# Fitting a minibinder to a sugar transporter subunit, one mutant at a time

A histidine sits in a loop of this target, PTS sugar transporter subunit IIA from Lacrimispora sp., beside a helix bearing two methionines. Our binder is a helical protein of 94 residues. Every structure and verdict on binding here is computed, with no measurement behind it.

Target: MLKEMLKNKITVMNQAGGWQEAIRIAAVPLLEEEFIQGEYVNAMINSVQENGPYIVILPQIAIPHARPENGVLKTGLSMLKLSDSVVFPGSIEVRLLIILAAKDSDRHMELISELAEVLMEDDIVNGILAAKVPEEIMELL

Starting binder: EEEETEEEREEKKEKRIKKLKIIMKILKALIRDAGPDEMEQLAKLAEKLMRKVINEFKEETDDEEEIKEAREVAEEYAEEIMQEIEEKIEKKKQ

The predicted pose of the binder on its target:
Amino acid sequence: MLKEMLKNKITVMNQAGGWQEAIRIAAVPLLEEEFIQGEYVNAMINSVQENGPYIVILPQIAIPHARPENGVLKTGLSMLKLSDSVVFPGSIEVRLLIILAAKDSDRHMELISELAEVLMEDDIVNGILAAKVPEEIMELL
Amino acid sequence: EEEETEEEREEKKEKRIKKLKIIMKILKALIRDAGPDEMEQLAKLAEKLMRKVINEFKEETDDEEEIKEAREVAEEYAEEIMQEIEEKIEKKKQ
């Protein structure tokens, strides 16, 4: 399920101009295919500004998300992997951003379970962080 | 079975506990962002996912001590999640 959802939604870069730009870049595939509206991107950024970096769940890994009513049109995921970290509020370094856009709580449950299967495997996570092109990440899924 | 080493058993247990922790961390983050109409649903989701992971533990091992440890970890995270929910409910009553 994750592999299909991330098809053509993975971006690999060296660096971004900050954590807000990293979120915007990660969102581009979802915006272009109308999974989300610009409102959702703003909501994700505002939530980090208001609540701190609560979306950083593991070293180097953030799961940006916001409420579905803030512009989610279709359930989807996107991923941005950076070679150089961006720094979130609280001096927290992040190299992997996985945007979670779910239409409702049932879709959240499906995505959470699938993400945990990937993120629990150190070898897969290390492979994702070492990837130089999106295809290398897709091969790990 | 006498062939699975203690080291191998410990590694499998650590993976199962790690998956549970990751699920609970993501749920905790979602609850902090939830609106009023989503909080009850997210609490039910947390309970459902905890039960799912505990049942997976039971399918992969019959070691009652491992299952007990998994429940204790799940209960610890559940208490934290319930505190987050209670705090959000109290703020709305004000």

Initially, the binder's first helix runs from the target's Met120, past Ile112, to His65, while its second covers the target's Met109. Each mutant carries replacements in the binder and is compared with the parent, the best design so far.

## Mutant 1

Changing arginine 32 to leucine leaves predicted binding essentially unchanged. Both side chains, in the first helix, rest against the target's Tyr54, suggesting that this contact needs no charge.

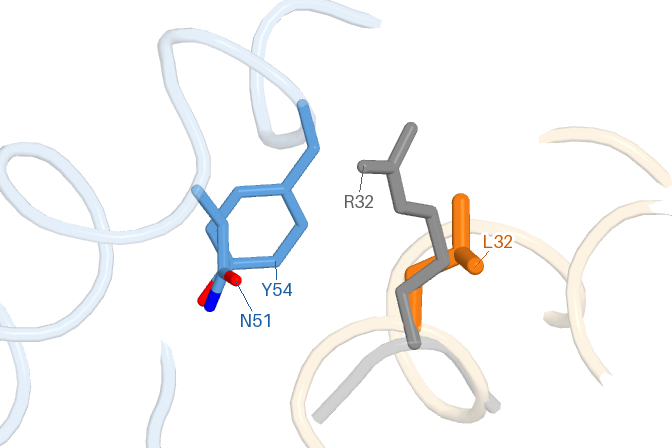
Arginine 32 to leucine near Asn51 and Tyr54, with the old side chain gray, the new one orange and target residues blue. Here and below, any dashes link polar atoms that lie close in one sampled model; the discussion ignores those that don't recur across predictions.

## Mutant 2

Lysine 18 to tyrosine, leucine 30 to phenylalanine, leucine 45 to arginine and leucine 49 to valine together make little difference to predicted binding. Phe30 adds a contact with the target's Leu100, but positions 45 and 49 largely release its Met109, and the salt bridge to its Asp122 disappears. Gains and losses may cancel.

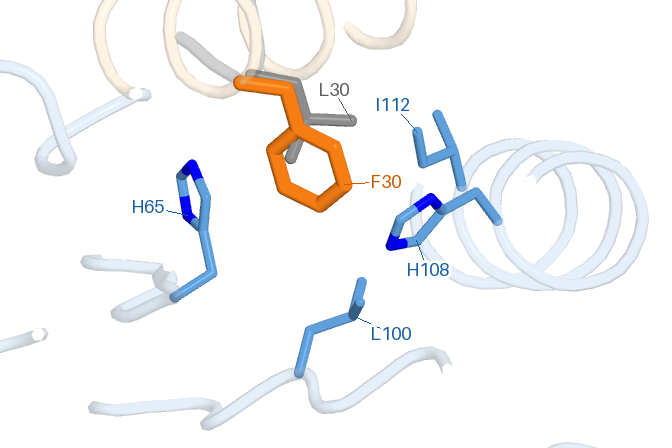
Leucine 30 to phenylalanine among the target's His65, Leu100, His108 and Ile112.

## Mutant 3

Alanine 29 to tyrosine is predicted to impair binding. The ring reaches the target's Ile55, but the backbone hydrogen bond to its His65 is lost, as is binder Asp33's bond to target Ser47. Bulk here probably keeps the first helix from settling against the target's loops.

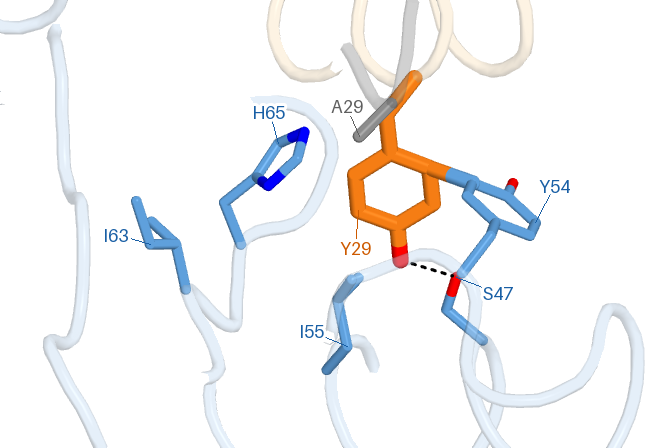
Alanine 29 to tyrosine near the target's Ser47, Tyr54, Ile55 and His65.

## Mutant 4

With arginine 16 to tyrosine, isoleucine 22 to valine, alanine 29 to glycine and glycine 35 to glutamate, predicted binding is greatly improved. The binder shifts, and Glu35, in its loop, forms a salt bridge with target Arg67. Val22 keeps the target's Leu58, Leu119 and Met120, Gly29 only grazes the target, and Tyr16 makes no lasting contact. Smaller side chains may let the helix seat better, but no replacement can be credited alone. This becomes the parent.

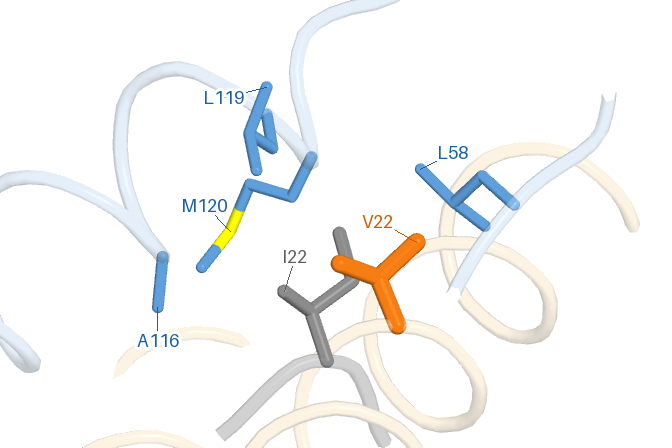
Isoleucine 22 to valine beside the target's Leu58, Ala116, Leu119 and Met120.

## Mutant 5

Isoleucine 85 to valine has no appreciable effect on predicted binding. Neither side chain, in the third helix, engages the target.

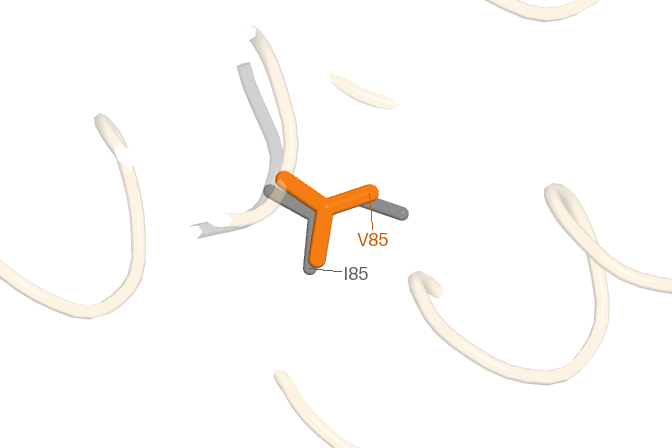
Isoleucine 85 to valine, with no target residue close enough to draw.

## Mutant 6

Lysine 19 to glutamine, lysine 25 to asparagine, alanine 34 to glutamine and leucine 42 to aspartate make the binder much less likely to bind, by the model. Asn25 gains a hydrogen bond to the backbone of target Ile57, but position 19 loses its salt bridge to target Glu121. Asp42 abandons target Met109, plausibly because a carboxylate is a poor partner for a greasy side chain.

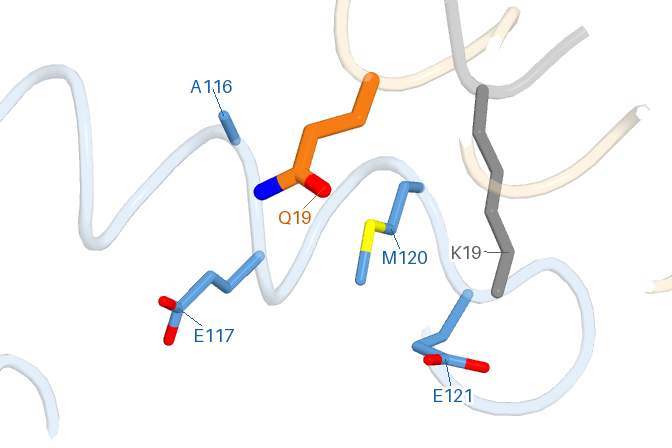
Lysine 19 to glutamine near the target's Ala116, Met120 and Glu121.

## Mutant 7

Predicted binding is reduced by leucine 27 to methionine, aspartate 33 to isoleucine, glutamine 41 to glutamate and glutamine 83 to glutamate. Met27 lets go of the target's Ile112. Ile33 trades hydrogen bonds to the target's Tyr54, His65 and Arg67 for nonpolar packing, Glu41 drops the bond to its Ser105, and position 83 stays clear of the interface. The cost cannot be assigned to one replacement.

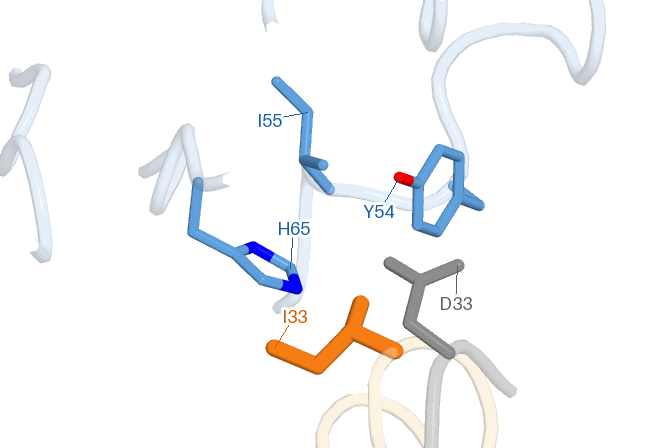
Aspartate 33 to isoleucine near the target's Tyr54, Ile55 and His65, with the old binder overlaid on the new pose.

## Mutant 8

Aspartate 33 to proline leaves the binder about as likely to bind, by the model. Proline, at the end of the first helix, keeps none of the aspartate's contacts, while binder Leu30 picks up target Ile63. The aspartate's hydrogen bonds appear dispensable, perhaps because water can satisfy the same groups.

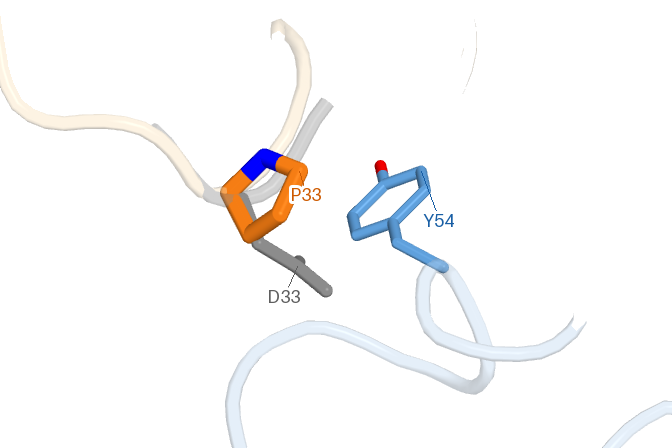
Aspartate 33 to proline near the target's Tyr54, with the old binder overlaid on the new pose.

## Mutant 9

Combining isoleucine 23 to valine, aspartate 33 to isoleucine, glutamine 41 to glutamate and methionine 82 to lysine barely moves predicted binding. The pose shifts, with Val23 still on target Met120 and Ile33 against target Tyr54 and His65. Ile33 and Glu41 also appear in mutant 7, so the loss of Leu27 becomes a likelier suspect there.

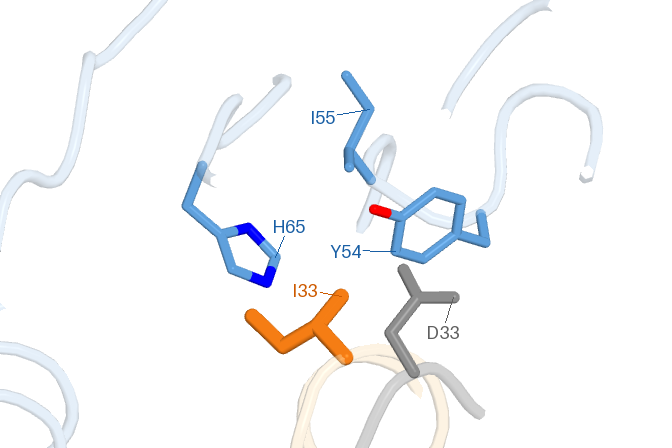
Aspartate 33 to isoleucine beside the target's Tyr54, Ile55 and His65, with the old binder overlaid on the new pose.

## Mutant 10

Valine 53 to leucine is predicted to impair binding severely. Valine, in the second helix, packs against target Met120, whereas leucine only brushes it, and the binder's Leu27 and Leu45 both lose target Ile112. One extra carbon and different branching may disturb how the two helices sit together.

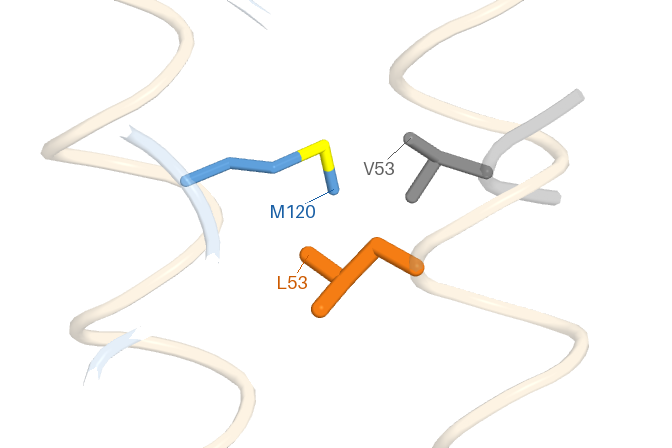
Valine 53 to leucine next to the target's Met120.

## Mutant 11

After lysine 19 to leucine, predicted binding falls sharply. Leucine gives up the salt bridge to target Glu121 and lies against the target's Ala116, Glu117 and Met120. The binder moves, pulling its Val22 off target Leu58 and Leu119. A branched side chain wedged against the target helix may cost more than its added contacts return.

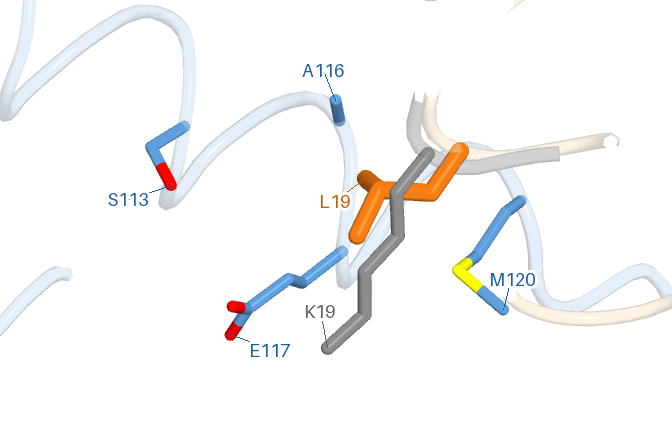
Lysine 19 to leucine near the target's Ala116, Glu117 and Met120, with the old binder overlaid on the new pose.

## Mutant 12

Leucine 27 to lysine, leucine 30 to proline, glutamate 35 to lysine and glutamate 38 to phenylalanine greatly reduce predicted binding. The model cannot place this mutant reliably, so only the old contacts offer clues. Both leucines cover target Ile112 in the parent, proline tends to break helices, and Lys35 would put a positive charge near target Arg67.

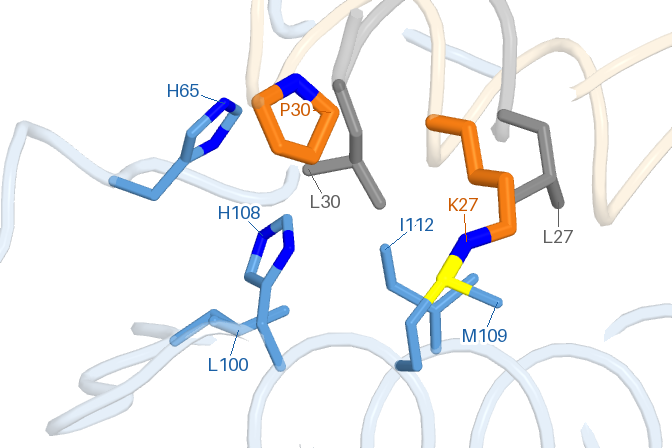
Leucine 30 to proline and leucine 27 to lysine near the target's His65, Met109 and Ile112.

## Mutant 13

The binder is far less likely to bind, by the model, with lysine 18 to asparagine, alanine 34 to glutamate, leucine 45 to tryptophan and lysine 52 to tyrosine. Again no dependable pose emerges. The lysines' salt bridges to target Asp122 and Glu117 become impossible, and tryptophan may be too large for Leu45's place against target Met109, Ile112 and Ser113.

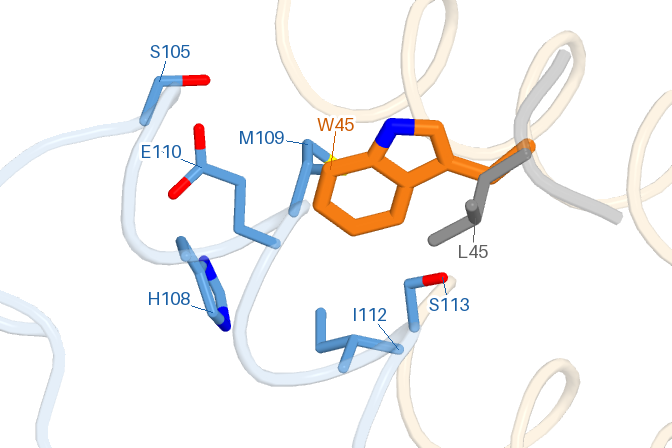
Leucine 45 to tryptophan near the target's Met109, Ile112 and Ser113, with the mutant overlaid on the parent's pose.

## Mutant 14

Predicted binding holds steady with arginine 32 to methionine. Like leucine earlier, methionine preserves the contact with target Tyr54, which seems to ask only for a stretch of hydrocarbon.

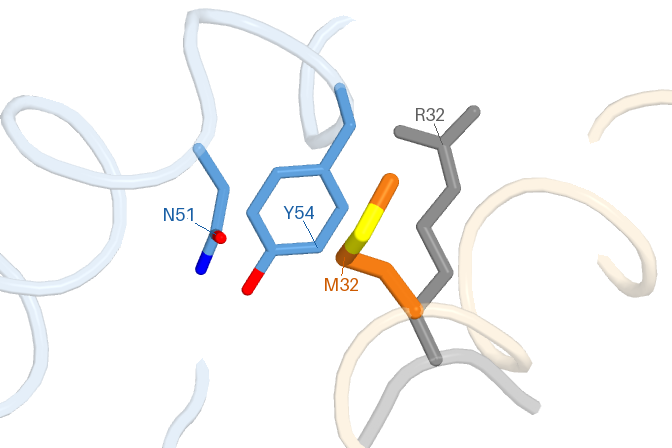
Arginine 32 to methionine beside the target's Asn51 and Tyr54.

## Mutant 15

Methionine 39 to leucine is predicted to improve binding. Neither side chain, early in the second helix, has a stable target contact. Nearby, however, binder Arg32 gains target Asn51, and binder Asp33 gains target Tyr54 and Ala66. The effect is presumably indirect, through the binder's own packing. This is the new parent.

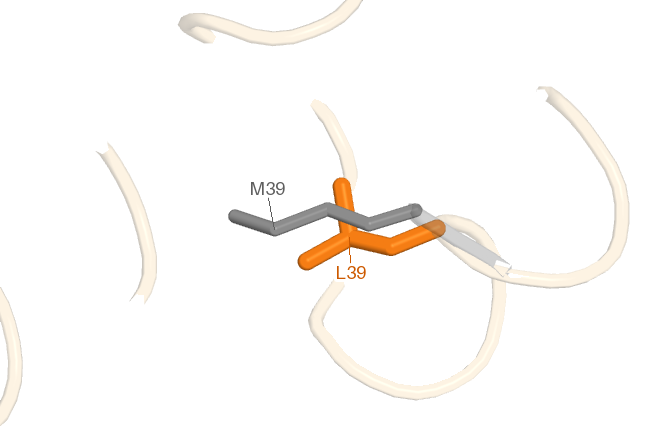
Methionine 39 to leucine, with no target residue within drawing range.

## Mutant 16

Lysine 19 to tyrosine, leucine 27 to glycine, glutamate 38 to serine and glutamine 41 to arginine are predicted to impair binding heavily. Tyr19 hydrogen-bonds to target Ser113 and Glu117 in a shifted pose. Meanwhile Gly27 loses target Ile112, Ser38 loses bonds to target Ser105 and His108, and Arg41 leaves target Met109. The new bonds apparently cannot compensate.

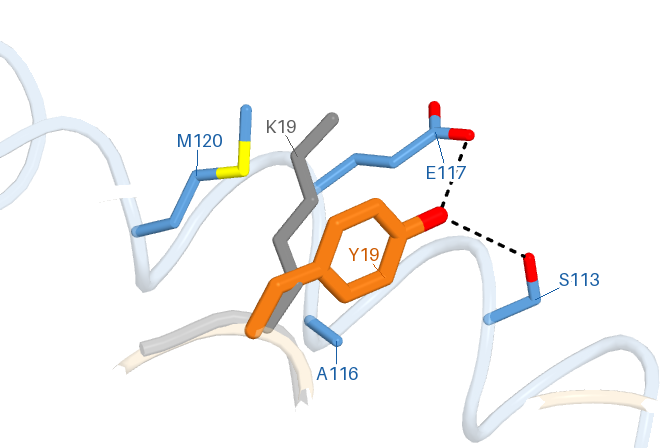
Lysine 19 to tyrosine near the target's Ser113, Glu117 and Met120, with the old binder overlaid on the new pose.

## Mutant 17

Lysine 19 to alanine, isoleucine 23 to valine, glutamine 41 to glutamate and lysine 48 to glutamine make the binder more likely to bind, by the model. The pose shifts: Ala19 keeps target Met120, Val23 leaves it, and binder Lys15 takes over the salt bridge to target Glu121. Glu41 hydrogen-bonds to target Ser105, and Gln48 reaches target Met109. Position 19 therefore need not be charged, and alanine may fit where glutamine, leucine and tyrosine crowd target Ala116. All four replacements carry forward, their individual shares unknown.

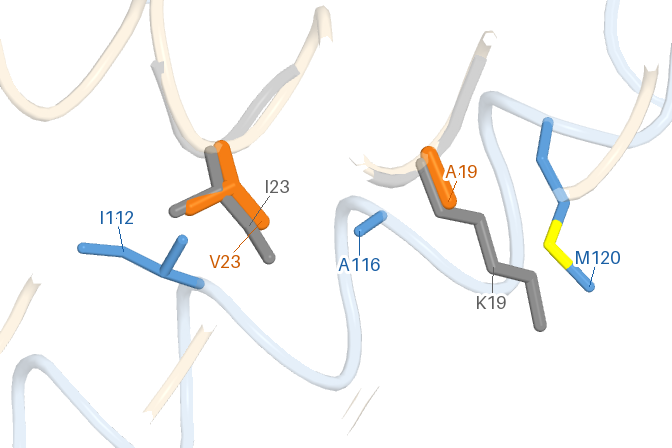
Lysine 19 to alanine and isoleucine 23 to valine near the target's Ile112, Ala116 and Met120, with the old binder overlaid on the new pose.

## Mutant 18

Predicted binding drops steeply with lysine 15 to tyrosine, tyrosine 16 to leucine, lysine 25 to phenylalanine and glutamate 38 to aspartate. The model finds no trustworthy placement. In the parent, these positions meet the target's Glu121, Met120, Ile57 and Arg67, respectively, so the mutant may loosen both ends of the interface.

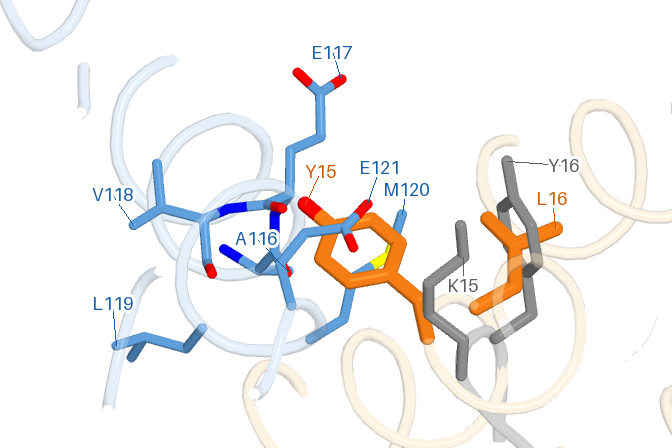
Lysine 15 to tyrosine and tyrosine 16 to leucine near the target's Met120 and Glu121, with the mutant overlaid on the parent's pose.

## Mutant 19

With arginine 32 to valine, glutamate 41 to alanine, leucine 49 to phenylalanine and lysine 52 to serine, predicted binding is greatly reduced. Val32 keeps target Tyr54, but Ala41 loses target Ser105, Phe49 loses target Ile112, and Ser52 no longer reaches target Met109 or Ser113. The second helix's thinner grip is the likely cause.

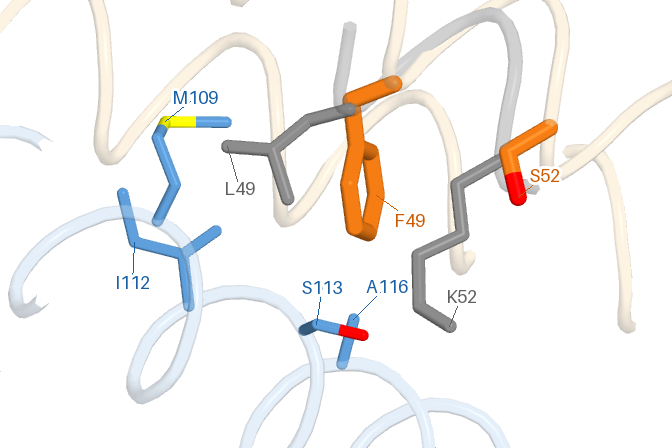
Leucine 49 to phenylalanine and lysine 52 to serine near the target's Met109, Ile112 and Ser113.

## What this target wants

The best design is mutant 17, which also inherits the replacements of mutants 4 and 15. Its predicted binding is far better than the starting binder's, and the model is confident in its interface.

Final binder: EEEETEEEREEKKEKYIKALKVVMKILKGLIRDAEPDELEELAKLAEQLMRKVINEFKEETDDEEEIKEAREVAEEYAEEIMQEIEEKIEKKKQ

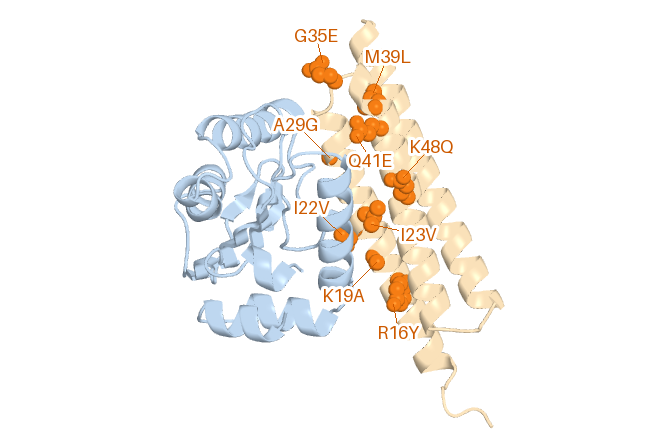
The final complex, with the target pale blue, the binder pale orange and side chains that differ from the start as orange spheres.

The predictions favor compact side chains along the binder's first helix: Ala19 against target Met120, Val22 against target Leu58 and Leu119, and Gly29 beside target His65. Nonpolar Ile26, Leu30, Leu45 and Leu49 cover the target's patch around His108, Met109 and Ile112. Leu39 appears to help indirectly.

Around the rim, the modelled interface pairs the binder's Lys15, Lys18, Glu38 and Glu41 with the target's Glu121, Asp122, Arg67 and Ser105, respectively. Binder positions 32 and 33 tolerate several kinds of side chain.

The clearest things to avoid in the binder, according to the predictions, are tyrosine at 29 and leucine at 19 or 53. Evidence from combined replacements also argues, less firmly, against removing Leu27 or stripping the second helix of its contacts with target Met109 and Ile112.